The target is a DUF4352 domain-containing protein from Lysinibacillus capsici.

Target sequence: MESFEFNKTIVKERVSTKANEGNKFLILNFNVINNGTEADELMKQRDGASLKAVYNDKYDYEVSVTLMDGDLHHENVRPLSTVKGFVAIEMPDKVVEASENISIFMEKEEDKVQINIR

Starting sequence of the 73-residue minibinder: SLSADEMMVLVEDEEGVYYDFLVDIEFLSESGGIYRYELTIYDSNGNELGTYTIDVPENESPLEIYEMVRKLL

This is the structural model for those sequences.
């Protein structure tokens, strides 16, 4: 994970989308590196992979799929290539503004990764 | 209120199956030769997929707007 931000709006060129009223997006920015030979692995791994945010060790927030360019839900990574993209997780403003911890949990096959962003 | 319109956008999936998307288009504003529209996109089952804002130059043809919307899908 390269970076993260909270924002009401996602903007890419001439297209934008907003989180629902009372919510913001947690935007997780990634550089996805494909050192292998399988071009569409990201899409298939998405079907078998999971990602969520957990607030206060208790409240789960799942990925919000968008049609925006760069959303990793629909991006393919060609062999020997790097793709920059993002994942968006919509959550209430009160969670965004709170002080309690937020952790990102990622599972892919047998691999598990935890990232503490707050 | 400003004018509203609809378009049907045809998209082919990876298995070669075609899907119709309904896109409701509402004009929001104009500023500096740029028209701003709100799109509400529905899948072939009528489920709302989301709401998006696009900025397009004035005088952009309907085909050019269709292609921009098609790239979202």

All structures and binding outcomes described here are computed predictions, not measurements.

The first mutant, with methionine in place of the binder's Leu72, has a favorable predicted effect on binding. From its position in helix 1, leucine rests against the target's Val15, whereas methionine reaches both Val15 and Leu67. The binder's Ile41 and Leu73 also come to lie against Leu67. The longer, flexible side chain may help the binder settle over this nonpolar patch. This mutant becomes the template, the best design so far, on which further mutations are made.

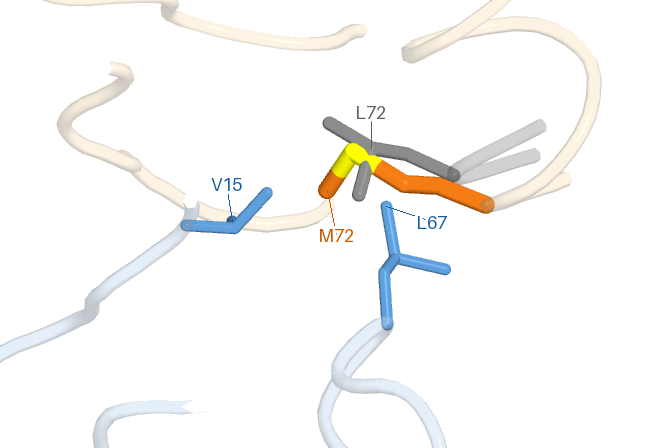
Methionine in place of Leu72 beside the target's Val15 and Leu67, with the old side chain in gray, the new one in orange and target residues in blue. Throughout, dashed lines are the polar contacts of just the one model drawn; a bond that most other predictions lack is treated as absent in the text.

With isoleucine in place of Met72, the prediction puts the binder far below the template. Isoleucine keeps the contact with the target's Val15 but not with Leu67, and the binder's Leu73 also loses its hold on Leu67. A shorter side chain that branches near the backbone probably fits this helical site poorly, despite being hydrophobic. Met72 stays.

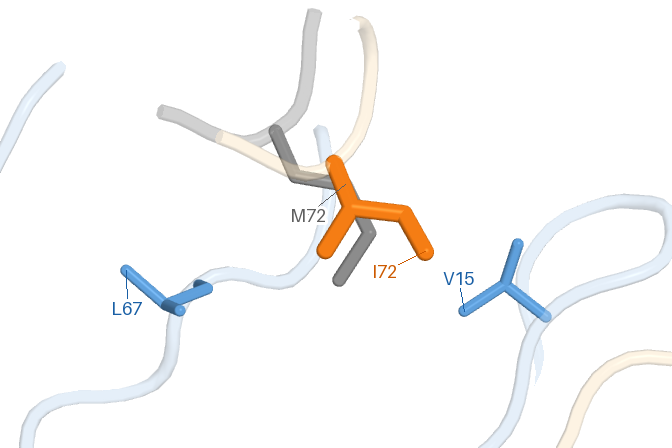
Isoleucine in place of Met72, with the target's Val15 and Leu67.

With arginine in place of Glu64, predicted affinity holds about steady. The glutamate, in helix 1, forms a salt bridge with the target's Arg14, while arginine finds no lasting partner. Since even a charge reversal costs little, this bridge appears dispensable. The template is unchanged.

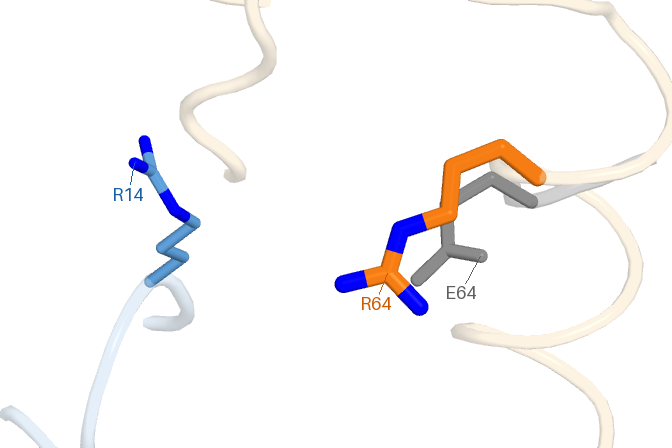
Arginine in place of Glu64, with the target's Arg14.

Tryptophan in place of the binder's Glu14, together with glycine in place of Leu49, is predicted to be unfavorable for binding. Loop position 14 has no stable target contact with either side chain, and glycine removes the faint contact that Leu49, in strand 4, makes with the target's Leu67. The binder's Ile41 and Leu73 also disengage from Leu67. Glycine may loosen the strand, but this mutant cannot separate the two mutations, and neither is kept.

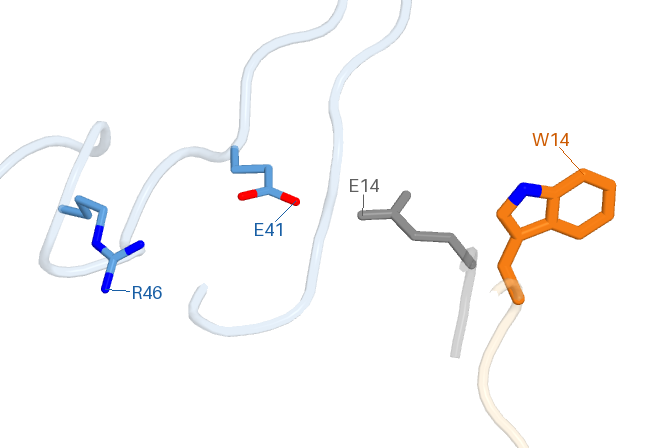
Tryptophan in place of the binder's Glu14, with the target's Glu41 and Arg46.

Modelling glutamate in place of Tyr52 and leucine in place of Thr53 puts the mutant far below the template. In the template's strand 4, Tyr52 lies against the target's Val15, Thr17, Leu67 and Met68 and hydrogen bonds to the backbone of Leu67, while Thr53 pairs backbone to backbone with the target's Ser16. The mutant cannot be placed reliably on the target and is discarded. Exchanging an aromatic ring for a charge on a largely nonpolar surface is a plausible cause, although the leucine may contribute.

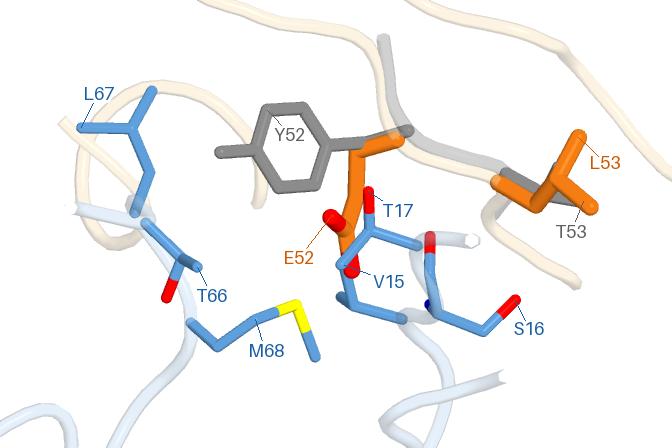
Glutamate in place of Tyr52 and leucine in place of Thr53, laid onto the template's pose, with the target's Val15, Ser16, Thr17, Thr66, Leu67 and Met68.

With lysine in place of Glu64, expected affinity hardly moves. The salt bridge to the target's Arg14 again disappears, and lysine makes no persistent contact, though the binder's Pro57 now leans on Arg14. This supports the view that the bridge from position 64 adds little. The template retains glutamate.

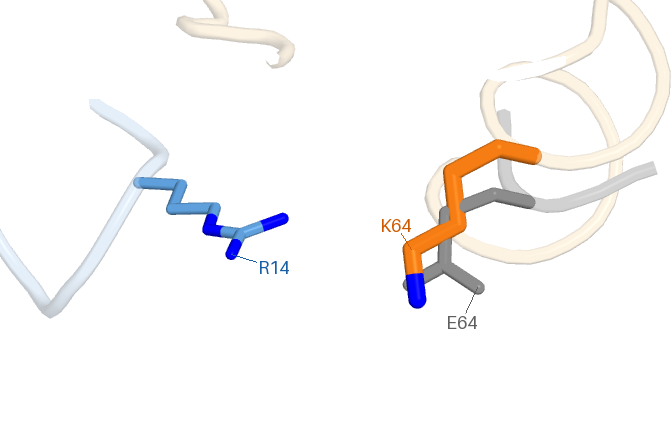
Lysine in place of Glu64, with the target's Arg14.

Arginine in place of Glu60, combined with phenylalanine in place of the binder's Met68, has an unfavorable computed effect on binding. Loop position 60 loses its salt bridge to the target's Arg14, and position 68 in helix 1 shifts its contact from Arg14 to the target's Val15. The binder's Met72 parts from Val15, and its Ile41 from the target's Leu67. Repulsion between arginines or crowding by the new ring could be responsible. Both mutations are dropped.

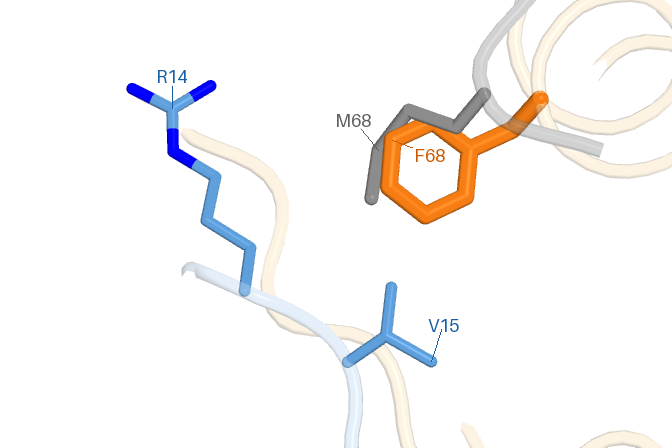
Phenylalanine in place of the binder's Met68, with the target's Arg14 and Val15.

The calculation ranks methionine in place of the binder's Glu14 below the template. Neither residue engages the target steadily from this loop, yet the binder's Leu73 loses its packing against the target's Leu67. The position's own contacts do not explain the decline, which does suggest that losing Glu14 mattered in the tryptophan mutant too. Glutamate stays.

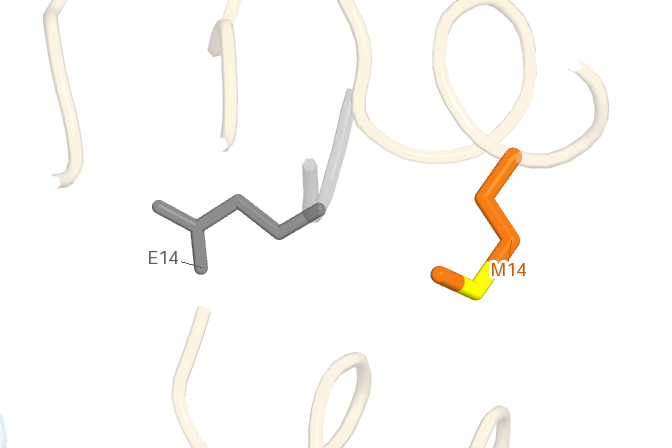
Methionine in place of Glu14, with the old binder laid onto the new pose and no target residue near enough to draw.

With aspartate in place of Ser3 and leucine in place of Met72, predicted affinity is roughly unchanged. Loop position 3 has no steady target contact before or after, and the restored leucine touches the target's Val15 without reaching Leu67. The first mutant would suggest a decline here, so either the aspartate compensates or methionine's advantage is modest. The template stands.

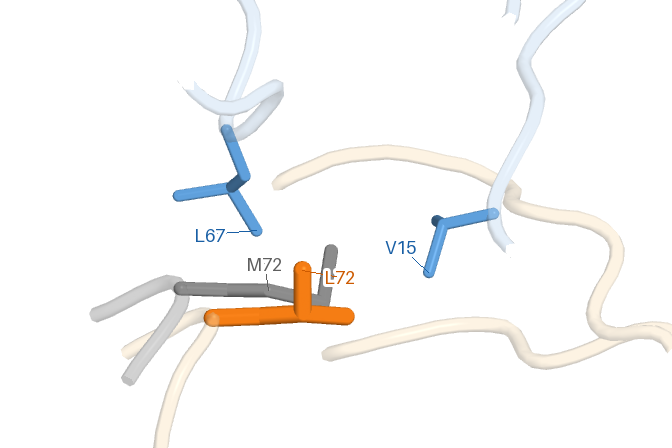
Leucine in place of Met72, with the target's Val15 and Leu67.

Glutamate in place of Ser31, leucine in place of Asp55 and aspartate in place of Asn59 are together predicted to favor binding. Position 31 in strand 2 and position 59 in a loop remain without lasting target contacts. Position 55 in strand 4 keeps its main-chain hydrogen bond to the backbone of the target's Arg14, a bond that does not require an acidic side chain. The contacts thus leave the gain unexplained, and no single mutation can be credited. All three enter the template.

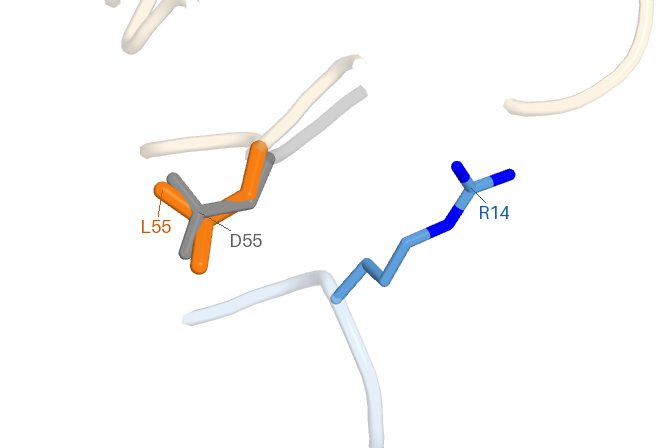
Leucine in place of Asp55, with the target's Arg14.

Evaluated against the target, glutamine in place of Ile54 is predicted to fall far below the template. Isoleucine extends from strand 4 onto the target's Val15, whereas the mutant yields no trustworthy bound arrangement. A polar amide is presumably a poor partner for valine, and it may also disturb the binder's own packing. This single mutation isolates Ile54 as an important residue, and it is retained.

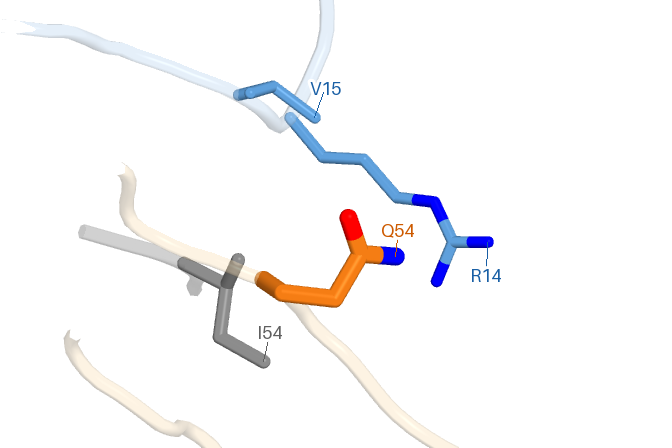
Glutamine in place of Ile54, with the target's Arg14 and Val15.

With leucine in place of Ile54, asparagine in place of Glu60 and arginine in place of Met72, computed affinity drops sharply. In the template, Ile54 and Met72 cover the target's Val15, Met72 also meets its Leu67, and Glu60 pairs with its Arg14. The mutant's position on the target is too uncertain to assign contacts. Altered branching, a lost negative charge and a new charge at the hydrophobic patch could each contribute, and none of the mutations is carried forward.

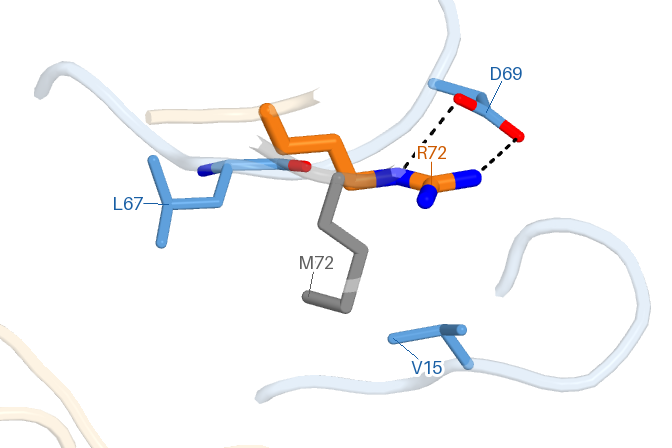
Arginine in place of Met72, with the target's Val15, Leu67 and Asp69.

Glutamate in place of both Ile54 and Leu55, with valine in place of Met72, has a strongly unfavorable predicted effect on binding. These positions previously supplied packing against the target's Val15 and Leu67 and a backbone bond to its Arg14, but no dependable complex now emerges. Position 55 has already accommodated an acid, so the charge at 54 and the short, branched residue at 72 are the likelier causes. The mutant is set aside.

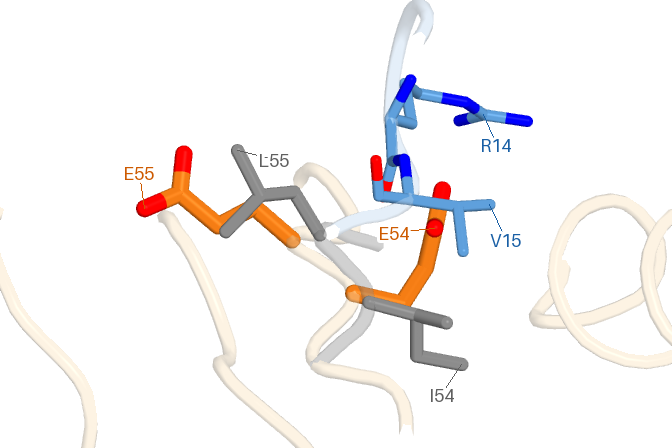
Glutamate in place of Ile54 and Leu55, laid onto the template's pose, with the target's Arg14 and Val15.

Modelling places the mutant with methionine in place of Tyr52 and aspartate in place of Glu60 far below the template. Its binding mode is unresolved. Methionine is hydrophobic but lacks the ring that spans the target's Val15, Thr17, Leu67 and Met68, and has no hydroxyl to offer the Leu67 backbone. Aspartate keeps the charge that pairs with the target's Arg14 but has less reach. Loss of the tyrosine seems the larger change, though it is not isolated, and both original residues stay.

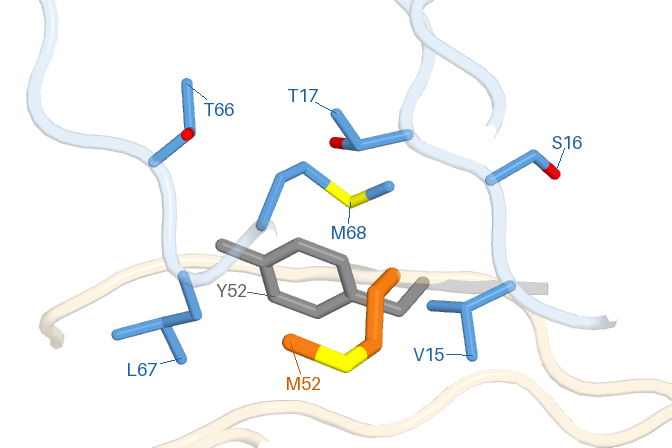
Methionine in place of Tyr52, with the target's Val15, Ser16, Thr17, Thr66, Leu67 and Met68.

With serine in place of Arg36 and lysine in place of Pro57, predicted affinity rises. Position 36 in strand 3 has no stable target contact in either form, and lysine in strand 4 only grazes the target's Arg14, as proline did. The binder's Leu55 gains a further hydrogen bond from its backbone to Arg14, while the binder's Met68 leaves Arg14 and its Met72 leaves the target's Leu67. Removing the rigid proline may let the strand adjust, but a contribution from serine cannot be excluded. Both mutations join the template.

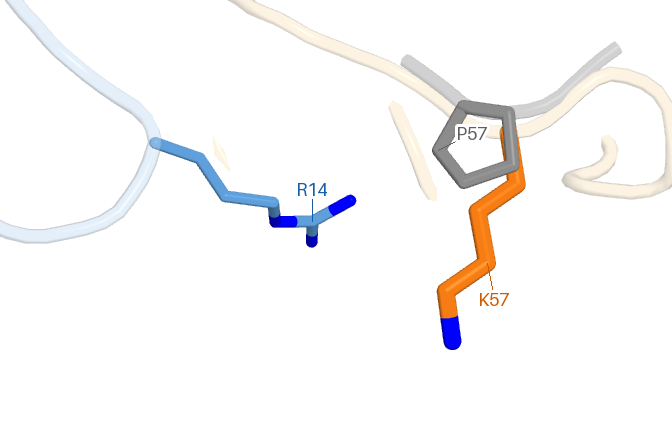
Lysine in place of Pro57, with the target's Arg14.

Glutamate in place of Asp24 is predicted to be about neutral for binding. This strand 2 position makes no sustained contact with the target in either form, and the mutation preserves its charge, which is consistent with so little change. It is not adopted.

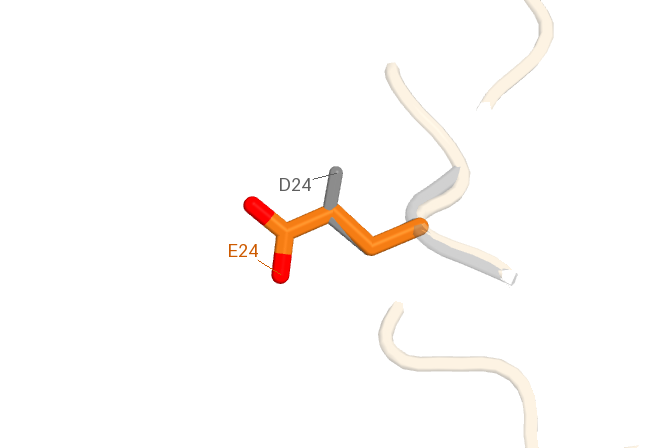
Glutamate in place of Asp24, with no target residue close enough to show.

The calculation puts glutamate in place of Thr53, with isoleucine in place of Leu73, about level with the template. Glutamate preserves the backbone pairing with the target's Ser16, and the terminal isoleucine brushes the target's Leu67 as lightly as leucine does. Position 53 appears to act mainly through its backbone, which points further toward the loss of Tyr52 as the cause when those two neighbors were mutated together. The template is left as it is.

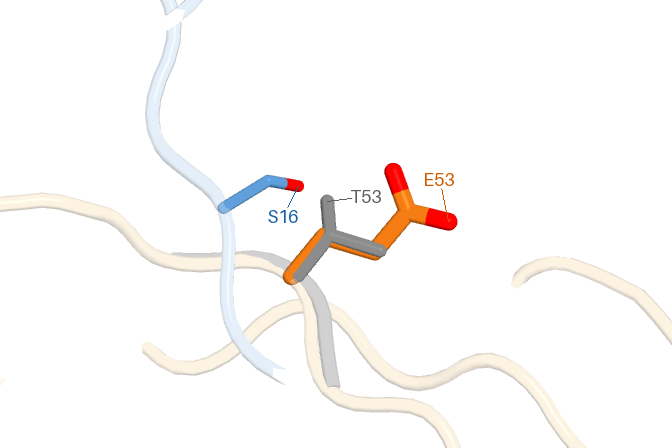
Glutamate in place of Thr53, with the target's Ser16.

The best design overall carries glutamate in place of Ser31, serine in place of Arg36, leucine in place of Asp55, lysine in place of Pro57, aspartate in place of Asn59 and methionine in place of Leu72. It is predicted to bind far better than the starting design, and its interface is modelled with confidence.

Final sequence: SLSADEMMVLVEDEEGVYYDFLVDIEFLSEEGGIYSYELTIYDSNGNELGTYTILVKEDESPLEIYEMVRKML

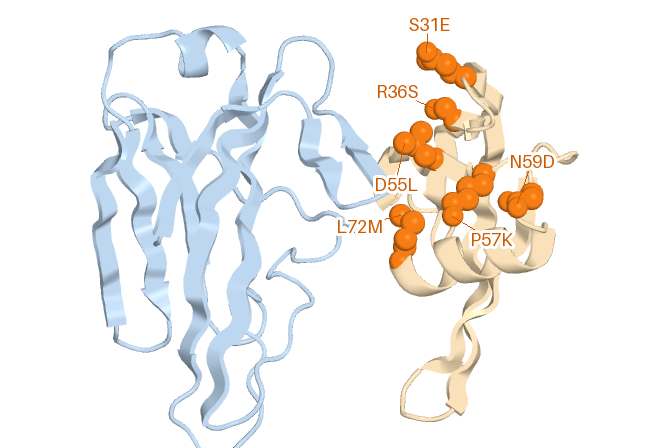
The whole final complex, with the target in pale blue, the binder in pale orange and side chains that differ from the start as orange spheres.

The predictions favor a binder that lays a strand along the target's Arg14 to Thr17 and covers the nonpolar surface around its Val15 and Leu67. The binder's Thr51, Thr53 and Leu55 supply backbone hydrogen bonds, with some freedom of side chain at 53 and 55. The packing is best served by tyrosine at 52, with its broad ring and hydroxyl, isoleucine at 54, and methionine or perhaps leucine at 72, supported by Ile41. Near the target's Arg14, the best design keeps the salt bridge from Glu60, although that residue is never mutated alone, whereas the bridge from Glu64 appears optional. The mutations at 31, 55 and 59, and those at 36 and 57, are supported only as groups.

The predictions disfavor a polar residue at binder position 54, isoleucine at 72, and hydrophobic replacements for Glu14, even though that loop residue has no steady target contact. On the evidence of combined mutations, they also argue against replacing Tyr52, putting valine or arginine at 72, and pairing a positive charge at 60 with an aromatic ring at 68.